The surface covered by this nanobody was a mostly helical patch on a Flavobacteriaceae protein of the histidine phosphatase superfamily (branch 1), with a mixture of charged, polar and hydrophobic side chains. All structures here were modeled, so every effect on binding should be read as a prediction, not a measurement.

Target sequence: MLRHLIILCIACFSINVMSQIQNTDNITTYYFIRHAEKDRSNPSEKNPHLTAVGHQRAADWNDILQHITFDAVYATDYHRTKETAQPVAEKNNLQLTIYNTKAYYNEAFKLATQGKTVLVVGHSNTTPEFVNAVIGRNKYGPIDDANNGNLYIVTISDAFTNATLLTIN

Starting nanobody (VHH) sequence: QVKLEESGGGLVQAGRSLRLSCAASEHISSFKGMGWFRQAPGKERESVAVIFISSNYTSYADSVKGRFTISRDNAKKTLYLQMNSLKPEDTAVYYCAARTRFFAGFDSWGQGTQVTVSS

Computed backbone of the complex, before any changes:
């Protein structure tokens, strides 16, 4: 009986110490972009590849983001998002991590990305929804279909969450 | 105005090598991208190899991967294309191209140099 109370107290103390250590140094940074220009020549194709212009934009994203060291690169399981993410992933020696738009920003994602710098590539509707979920409010609407240049930068600490939107064209 | 001038083309036997050069009127660091394109008779112009100047990221057409290498010499303001293991289907006019803006097309082009690969 006394032994179990001592073990419980030690576990509670250890949990508190680990929380304090994480709180002082733990900054999470997300970079969100929509996939680049997709091939629209076949309207019935549900998983089109990028166009040549889209591949150029994917590589341009790598140039624009070149001074950021990424710890992880996430994309949905579509050709266009994976191809958009690939140049940045290659530069950082990372494999793509696949995420599902029906279960984005869940506890597993939060734990896996805590304290990291992460690129997240998604879609015109779901990318701003993901950003809104991270910041906890409906700040950003759907991306216009012709707009492939939005960059959402979200920084999270225990003290605050900040979001900045840039459009690069 | 940016000027690009290709050289090094010619007639070459299949299996041999050829090196193309592109002299630029501006420092290469002033461009966001440079590349080599080609156009065979009756065909659309296609990308062969592209280099992204800030990152040195390169991209190649599938048909030339492992055979062609794009490179540059900043001091000489020159872009190169090393073409190894040439095939008759590589026969085309080869163009050097450059662009100055992210998310934009190539807006400066050379006059082209003919490469003819005989069997």
């Amino acid at each position: 009986m006394l032994r179990h109370l001592i073990i419980l107290c030690i576990a509670c103390f250890s949990i508190n110490v680990m929380s304090q250590i994480q709180n002082t140094d733990n900054i999470t940074t997300y970079y969100f972009i929509r996939h680049a220009e997709k091939d629209r020549s076949n309207p019935s194709e549900k998983n089109p590849h990028l166009t040549a212009v889209g591949h150029q934009r994917a590589a341009d994203w790598n140039d624009i983001l070149q001074h950021i060291t990424f710890d992880a690169v996430y994309a949905t399981d579509y050709h266009r998002t994976k191809e958009t993410a690939q140049p940045v992933a290659e530069k950082n020696n990372l494999q793509l991590t696949i995420y599902n738009t029906k279960a984005y920003y869940n506890e597993a994602f939060k734990l896996a990305t805590q304290g990291k710098t992460v690129l997240v590539v998604g879609h015109s509707n779901t990318t701003p929804e993901f950003v809104n979920a991270v910041i906890g409010r409906n700040k950003y609407g759907p991306i216009d279909d012709a707009n492939n240049g939005n960059l959402y930068i979200v920084t999270i600490s225990d003290a605050f969450t900040n979001a900045t939107l840039l459009t690069i064209n | 105005q940016v000027k690009l001038e290709e050289s090094g083309g010619g007639l070459v036997q299949a299996g041999r090598s050829l090196r193309l050069s592109c002299a630029a009127s501006e420092h290469i660091s002033s461009f966001k991208g440079m590349g080599w394109f080609r156009q065979a008779p009756g065909k659309e112009r296609e990308s062969v190899a592209v280099i992204f100047i800030s990152s040195n990221y390169t991209s190649y057409a599938d048909s030339v991967k492992g055979r062609f290498t794009i490179s540059r010499d900043n001091a000489k303001k020159t872009l190169y294309l090393q073409m190894n293991s040439l095939k008759p289907e590589d026969t085309a006019v080869y163009y050097c191209a450059a662009r100055t803006r992210f998310f934009a097309g190539f807006d400066s082009w050379g006059q082209g140099t003919q490469v003819t690969v005989s069997s």

Numbering ran sequentially along each chain, with no antibody scheme. Each design carried one replacement and was compared with the parent sequence, meaning the best design up to that point.

The first design replaced Y with L at position 57, in the binder's CDR2 loop, and predicted binding was reduced. Neither it nor the starting nanobody could be placed reliably on the target, so contacts offered no explanation. Y57 stayed.

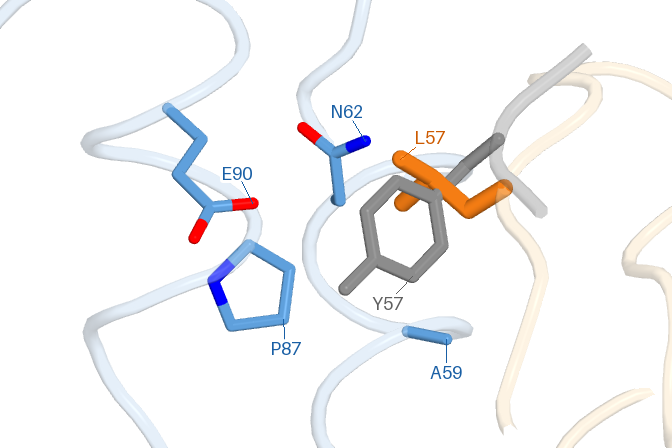
Y to L at binder position 57, with the old side chain in gray, the new one in orange, and target A59, N62, P87 and E90 in blue. These views use one predicted model apiece and draw its polar contacts as dashes; the text counts only contacts that most of the models share.

Replacing G with E at position 105, in CDR3, improved predicted binding. The nanobody now took up a defined position on the target, although E105 itself made no consistent contact. The benefit may have been indirect, since glutamate allows fewer backbone conformations than glycine and could have restrained the loop. This design became the parent sequence.

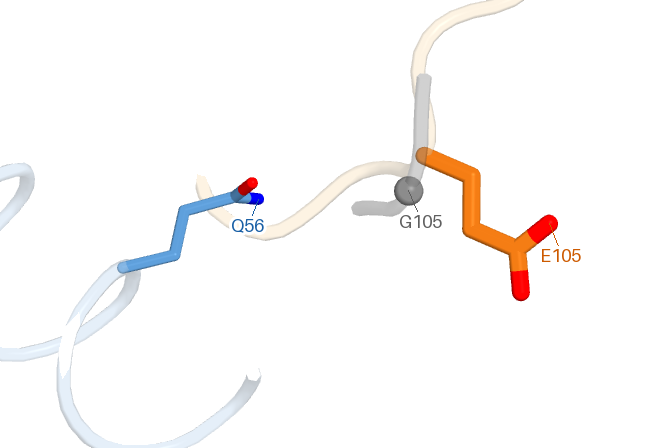
G to E at binder position 105, with target Q56.

F to R at position 106, also in CDR3, had a strongly negative predicted effect. F106 had only grazed target Q56, yet with arginine the complex had no dependable arrangement. So small a contact hardly explained the loss; perhaps the ring supported the loop in a way that a flexible, charged side chain could not.

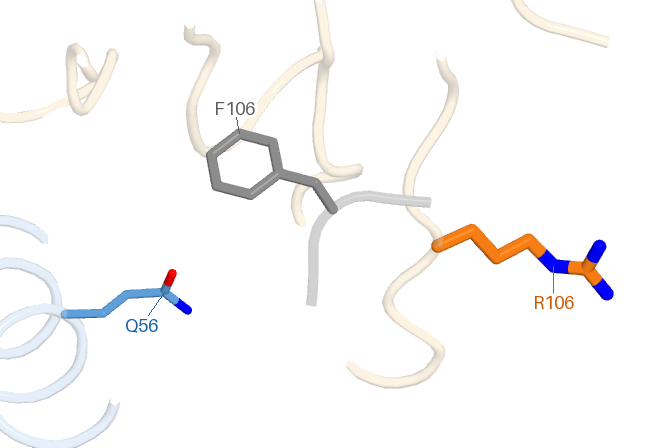
F to R at binder position 106, overlaid on the parent's pose, with target Q56.

F to Y at position 106 was predicted to stabilize the complex. Tyrosine brushed target Q56 as phenylalanine had, while elsewhere binder Y57 lost its packing against target P87. These contacts did not account for the gain, but tyrosine keeps the ring and adds only a hydroxyl, which fitted a preference for an aromatic residue here. Y106 joined E105 in the parent sequence.

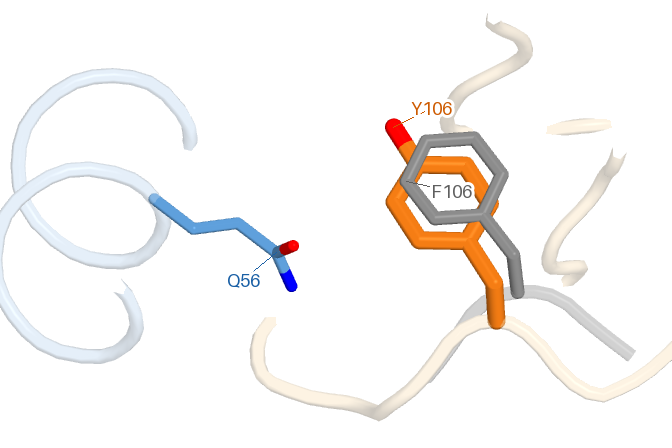
F to Y at binder position 106, with target Q56.

With R to L at position 99, in CDR3, predicted binding was greatly reduced. R99 had rested against target Q56 and formed a salt bridge with target D60. Leucine offers hydrocarbon surface but no charge, and the design could no longer be placed with confidence, plausibly because the ion pair was gone.

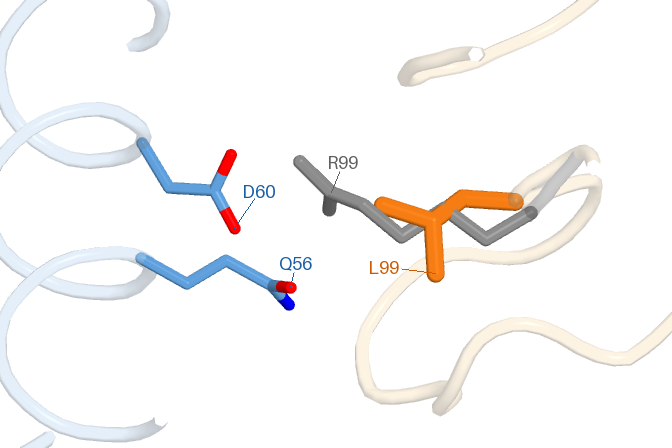
R to L at binder position 99, overlaid on the parent's pose, with target Q56 and D60.

F to L at position 103, in CDR3, was predicted to destabilize the complex severely. F103 had nestled against target R57, D60, W61, I64 and I168, with a backbone hydrogen bond to D60. The leucine design had no reliable binding geometry. Leucine is also hydrophobic, but it probably could not cover the surface spanned by the larger, flat ring.

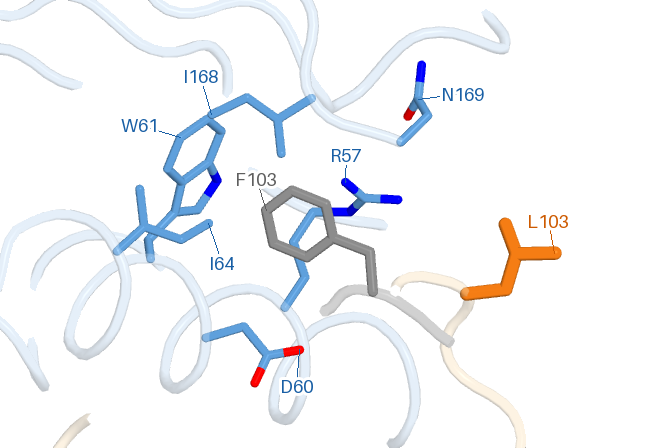
F to L at binder position 103, overlaid on the parent's pose, with target R57, D60, W61, I64 and I168.

Y to H at position 57 left predicted binding essentially unchanged. Tyrosine had packed against target A59, which the smaller histidine ring only just reached. That contact apparently contributed little, and the parent sequence kept Y57.

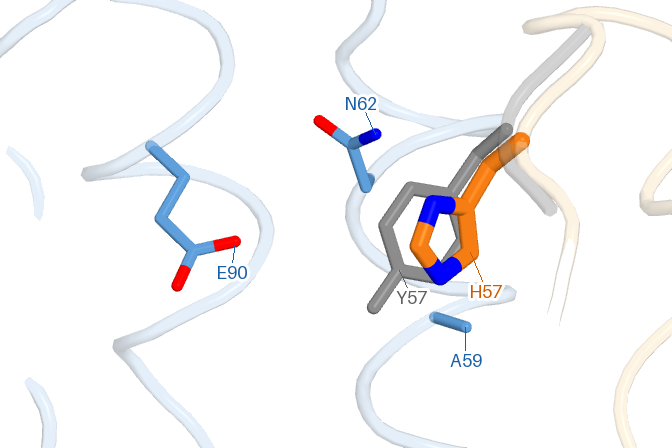
Y to H at binder position 57, with target A59, N62 and E90.

For S to G at position 55, in CDR2, the predicted effect was large and negative. S55 had made two hydrogen bonds to target D63, one of them a backbone bond, whereas the glycine design found no convincing placement. A serine hydroxyl is a good donor to a carboxylate, and removing it while loosening the backbone may have undone both bonds.

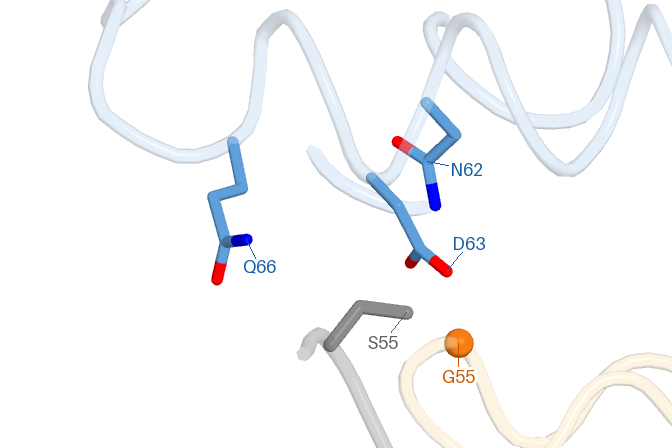
S to G at binder position 55, with target N62, D63 and Q66.

R to H at position 99 sharply reduced predicted binding. Where arginine had paired with target D60 and lain against Q56, histidine gave no well-defined complex. It is shorter and mostly uncharged near neutral pH, so its polarity was probably a poor substitute for a salt bridge.

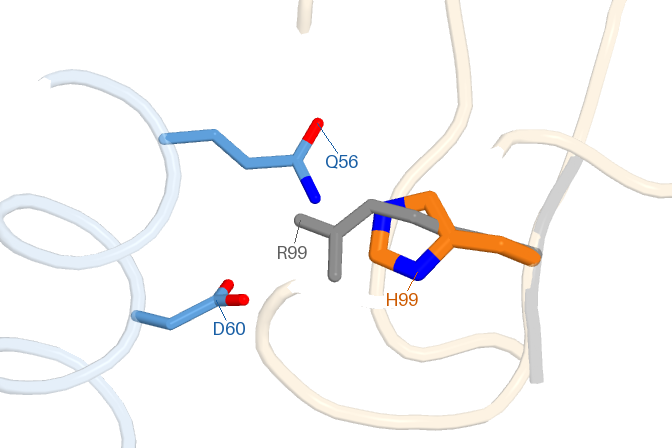
R to H at binder position 99, overlaid on the parent's pose, with target Q56 and D60.

The design with R to S at position 99 was predicted to destabilize the complex greatly. Serine has neither the length to pack along target Q56 nor the charge to pair with D60, and the binder's placement became uncertain. Taken with leucine and histidine, this suggested that the site needed arginine's combination of reach and positive charge.

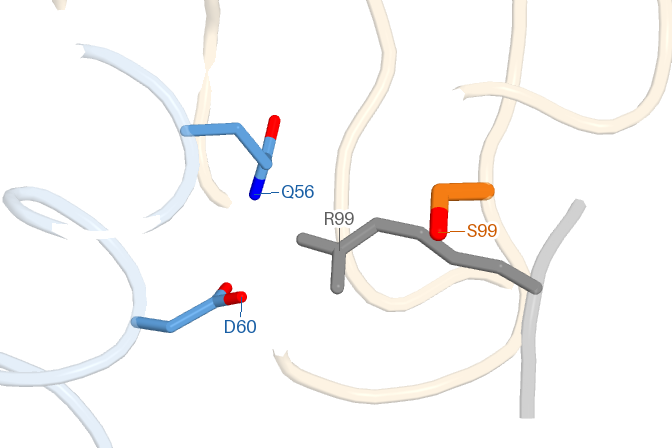
R to S at binder position 99, with target Q56 and D60.

When F was changed to R at position 103, the predicted effect was strongly negative. The ring's broad contact gave way to a model with no trustworthy interface. Although acidic target D60 lay nearby, arginine would have brought a charge close to target R57 and to hydrophobic W61, I64 and I168, a setting that likely suited a neutral ring better.

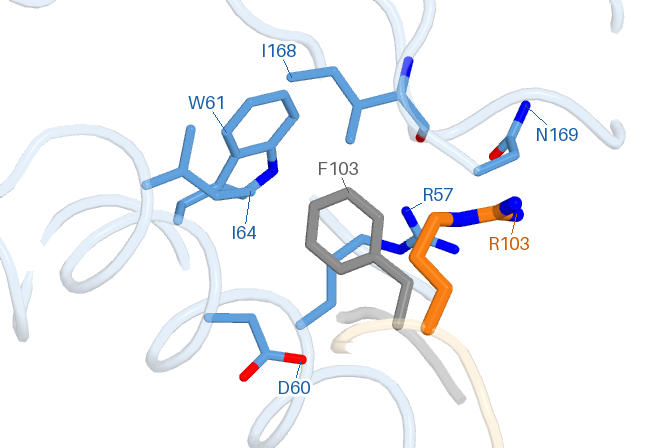
F to R at binder position 103, overlaid on the parent's pose, with target R57, D60, W61, I64 and I168.

With S to G at position 54, in CDR2, predicted binding was improved. Serine had simply leaned against target D63, whereas glycine made a backbone hydrogen bond to it. Glycine's small size and conformational freedom may have let the main chain turn toward the aspartate. Unlike its neighbor S55, this serine had no hydrogen bond with the target to lose. G54 was carried into the parent sequence.

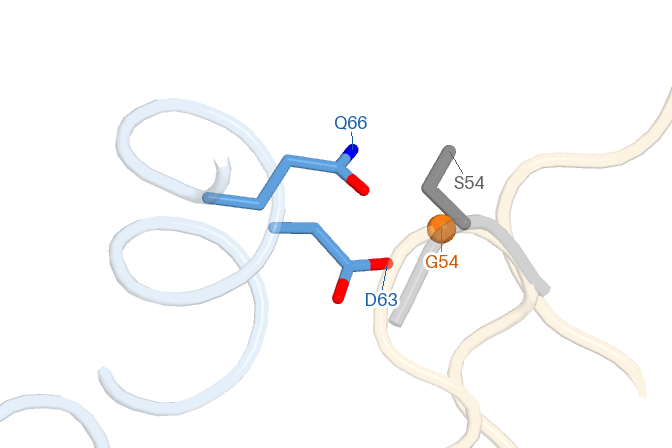
S to G at binder position 54, with target D63 and Q66.

I to W at position 53, in CDR2, greatly reduced predicted binding. Isoleucine had made only glancing contact with target D63, but the tryptophan design could not be positioned reliably. That faint contact explained little; the bulky indole may instead have crowded the loop that presented binder G54 and S55.

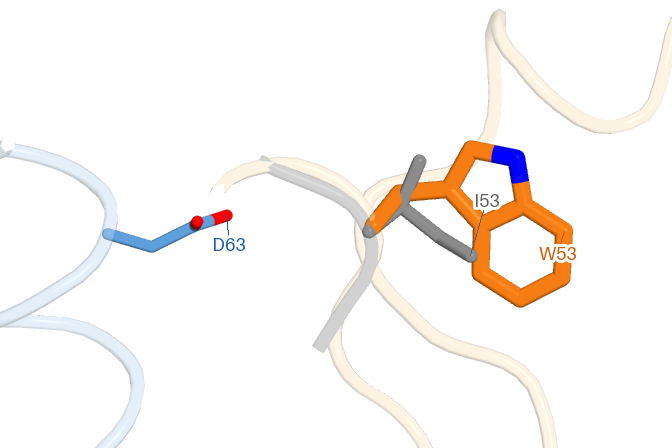
I to W at binder position 53, with target D63.

For Y to S at position 57, the predicted effect was about neutral. Tyrosine's packing against target A59 disappeared, serine made no lasting contact, and binder F52 lost its packing against target D60. As with histidine, the tyrosine appeared dispensable, which left the earlier leucine result in the starting sequence unexplained. The replacement was not kept.

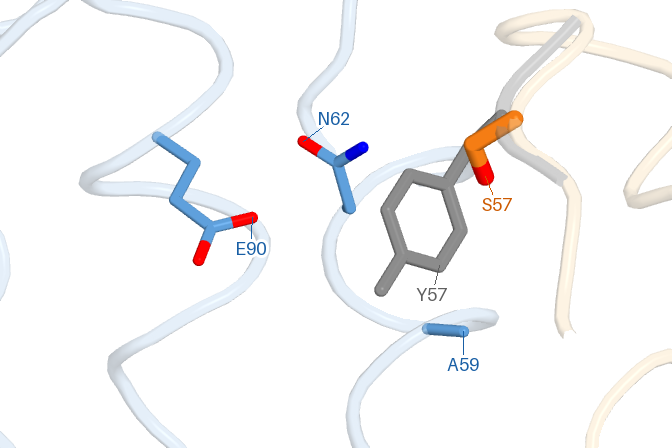
Y to S at binder position 57, with target A59, N62 and E90.

F to L at position 103, now made in the parent sequence containing G54, again had a strongly negative predicted effect. F103 had retained its packing against target R57, D60, W61, I64 and I168 and its backbone bond to D60, and leucine once more left the binding mode unresolved. The gain in CDR2 evidently could not compensate for the missing ring.

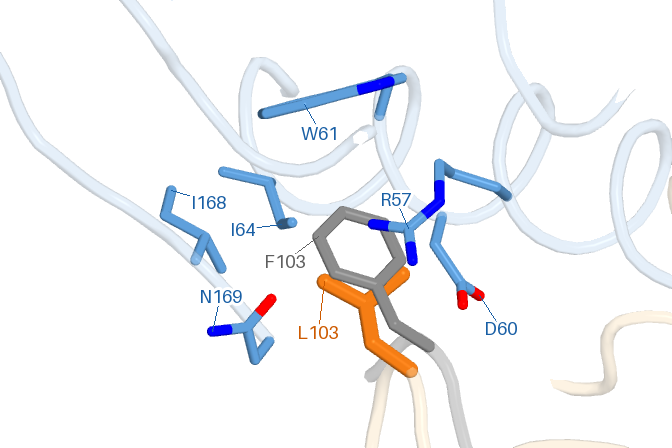
F to L at binder position 103, with target R57, D60, W61, I64 and I168.

F to I at position 52, in CDR2, was predicted to destabilize the complex by a wide margin. F52 had lain across target Q56, A59 and D60, on neighboring turns of a helix, while the isoleucine design had no dependable orientation. A shorter, branched side chain probably could not span that stretch.

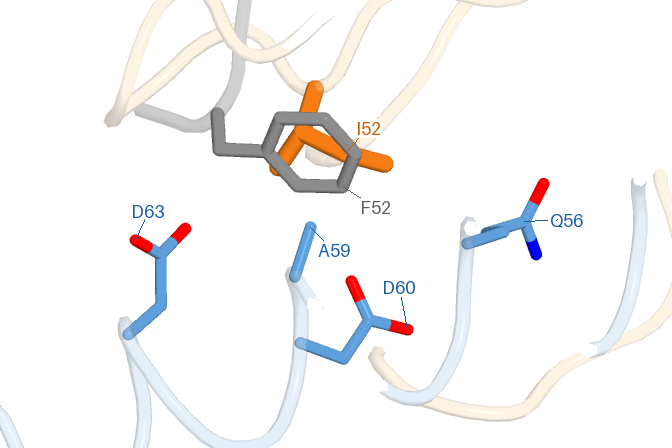
F to I at binder position 52, with target Q56, A59, D60 and D63.

The best design overall combined S to G at position 54, G to E at position 105 and F to Y at position 106. Its predicted binding was greatly improved over the starting nanobody, and its interface was modeled with confidence.

Final sequence: QVKLEESGGGLVQAGRSLRLSCAASEHISSFKGMGWFRQAPGKERESVAVIFIGSNYTSYADSVKGRFTISRDNAKKTLYLQMNSLKPEDTAVYYCAARTRFFAEYDSWGQGTQVTVSS

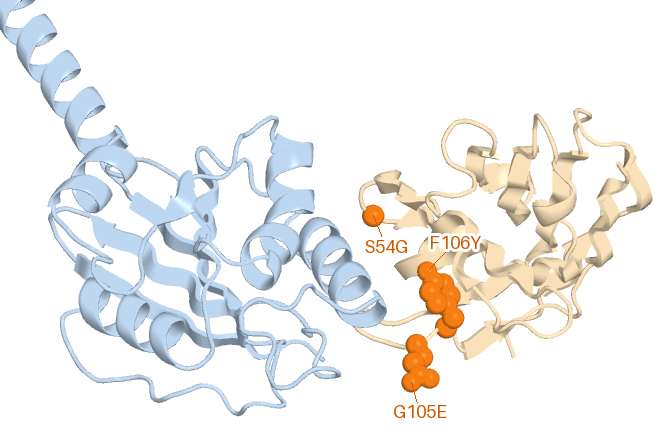
The whole final complex, with the target in pale blue, the binder in pale orange, and the replacements at positions 54, 105 and 106 as orange spheres.

Against this target, the predictions favored a binder that gripped the helix bearing Q56, D60 and D63 with two loops. In CDR3, that meant a long, positive side chain at position 99 to pair with target D60, and an aromatic ring at 103 against the patch around target W61, I64 and I168. Binder F102 also packed against target D60, D63 and I64, and binder A104 made a backbone hydrogen bond to target Q56, though neither was varied. In CDR2, the predictions favored a ring at 52 across the helix, with glycine at 54 and serine at 55 hydrogen bonding to target D63.

Glutamate at binder position 105 and tyrosine at 106 were favored despite little direct contact, and position 57 tolerated histidine or serine. The replacements to avoid, as modeled, were those that removed the charge at 99, the hydroxyl at 55 or the rings at 52, 103 and 106, along with bulky tryptophan at 53 and, at least in the starting sequence, leucine at 57.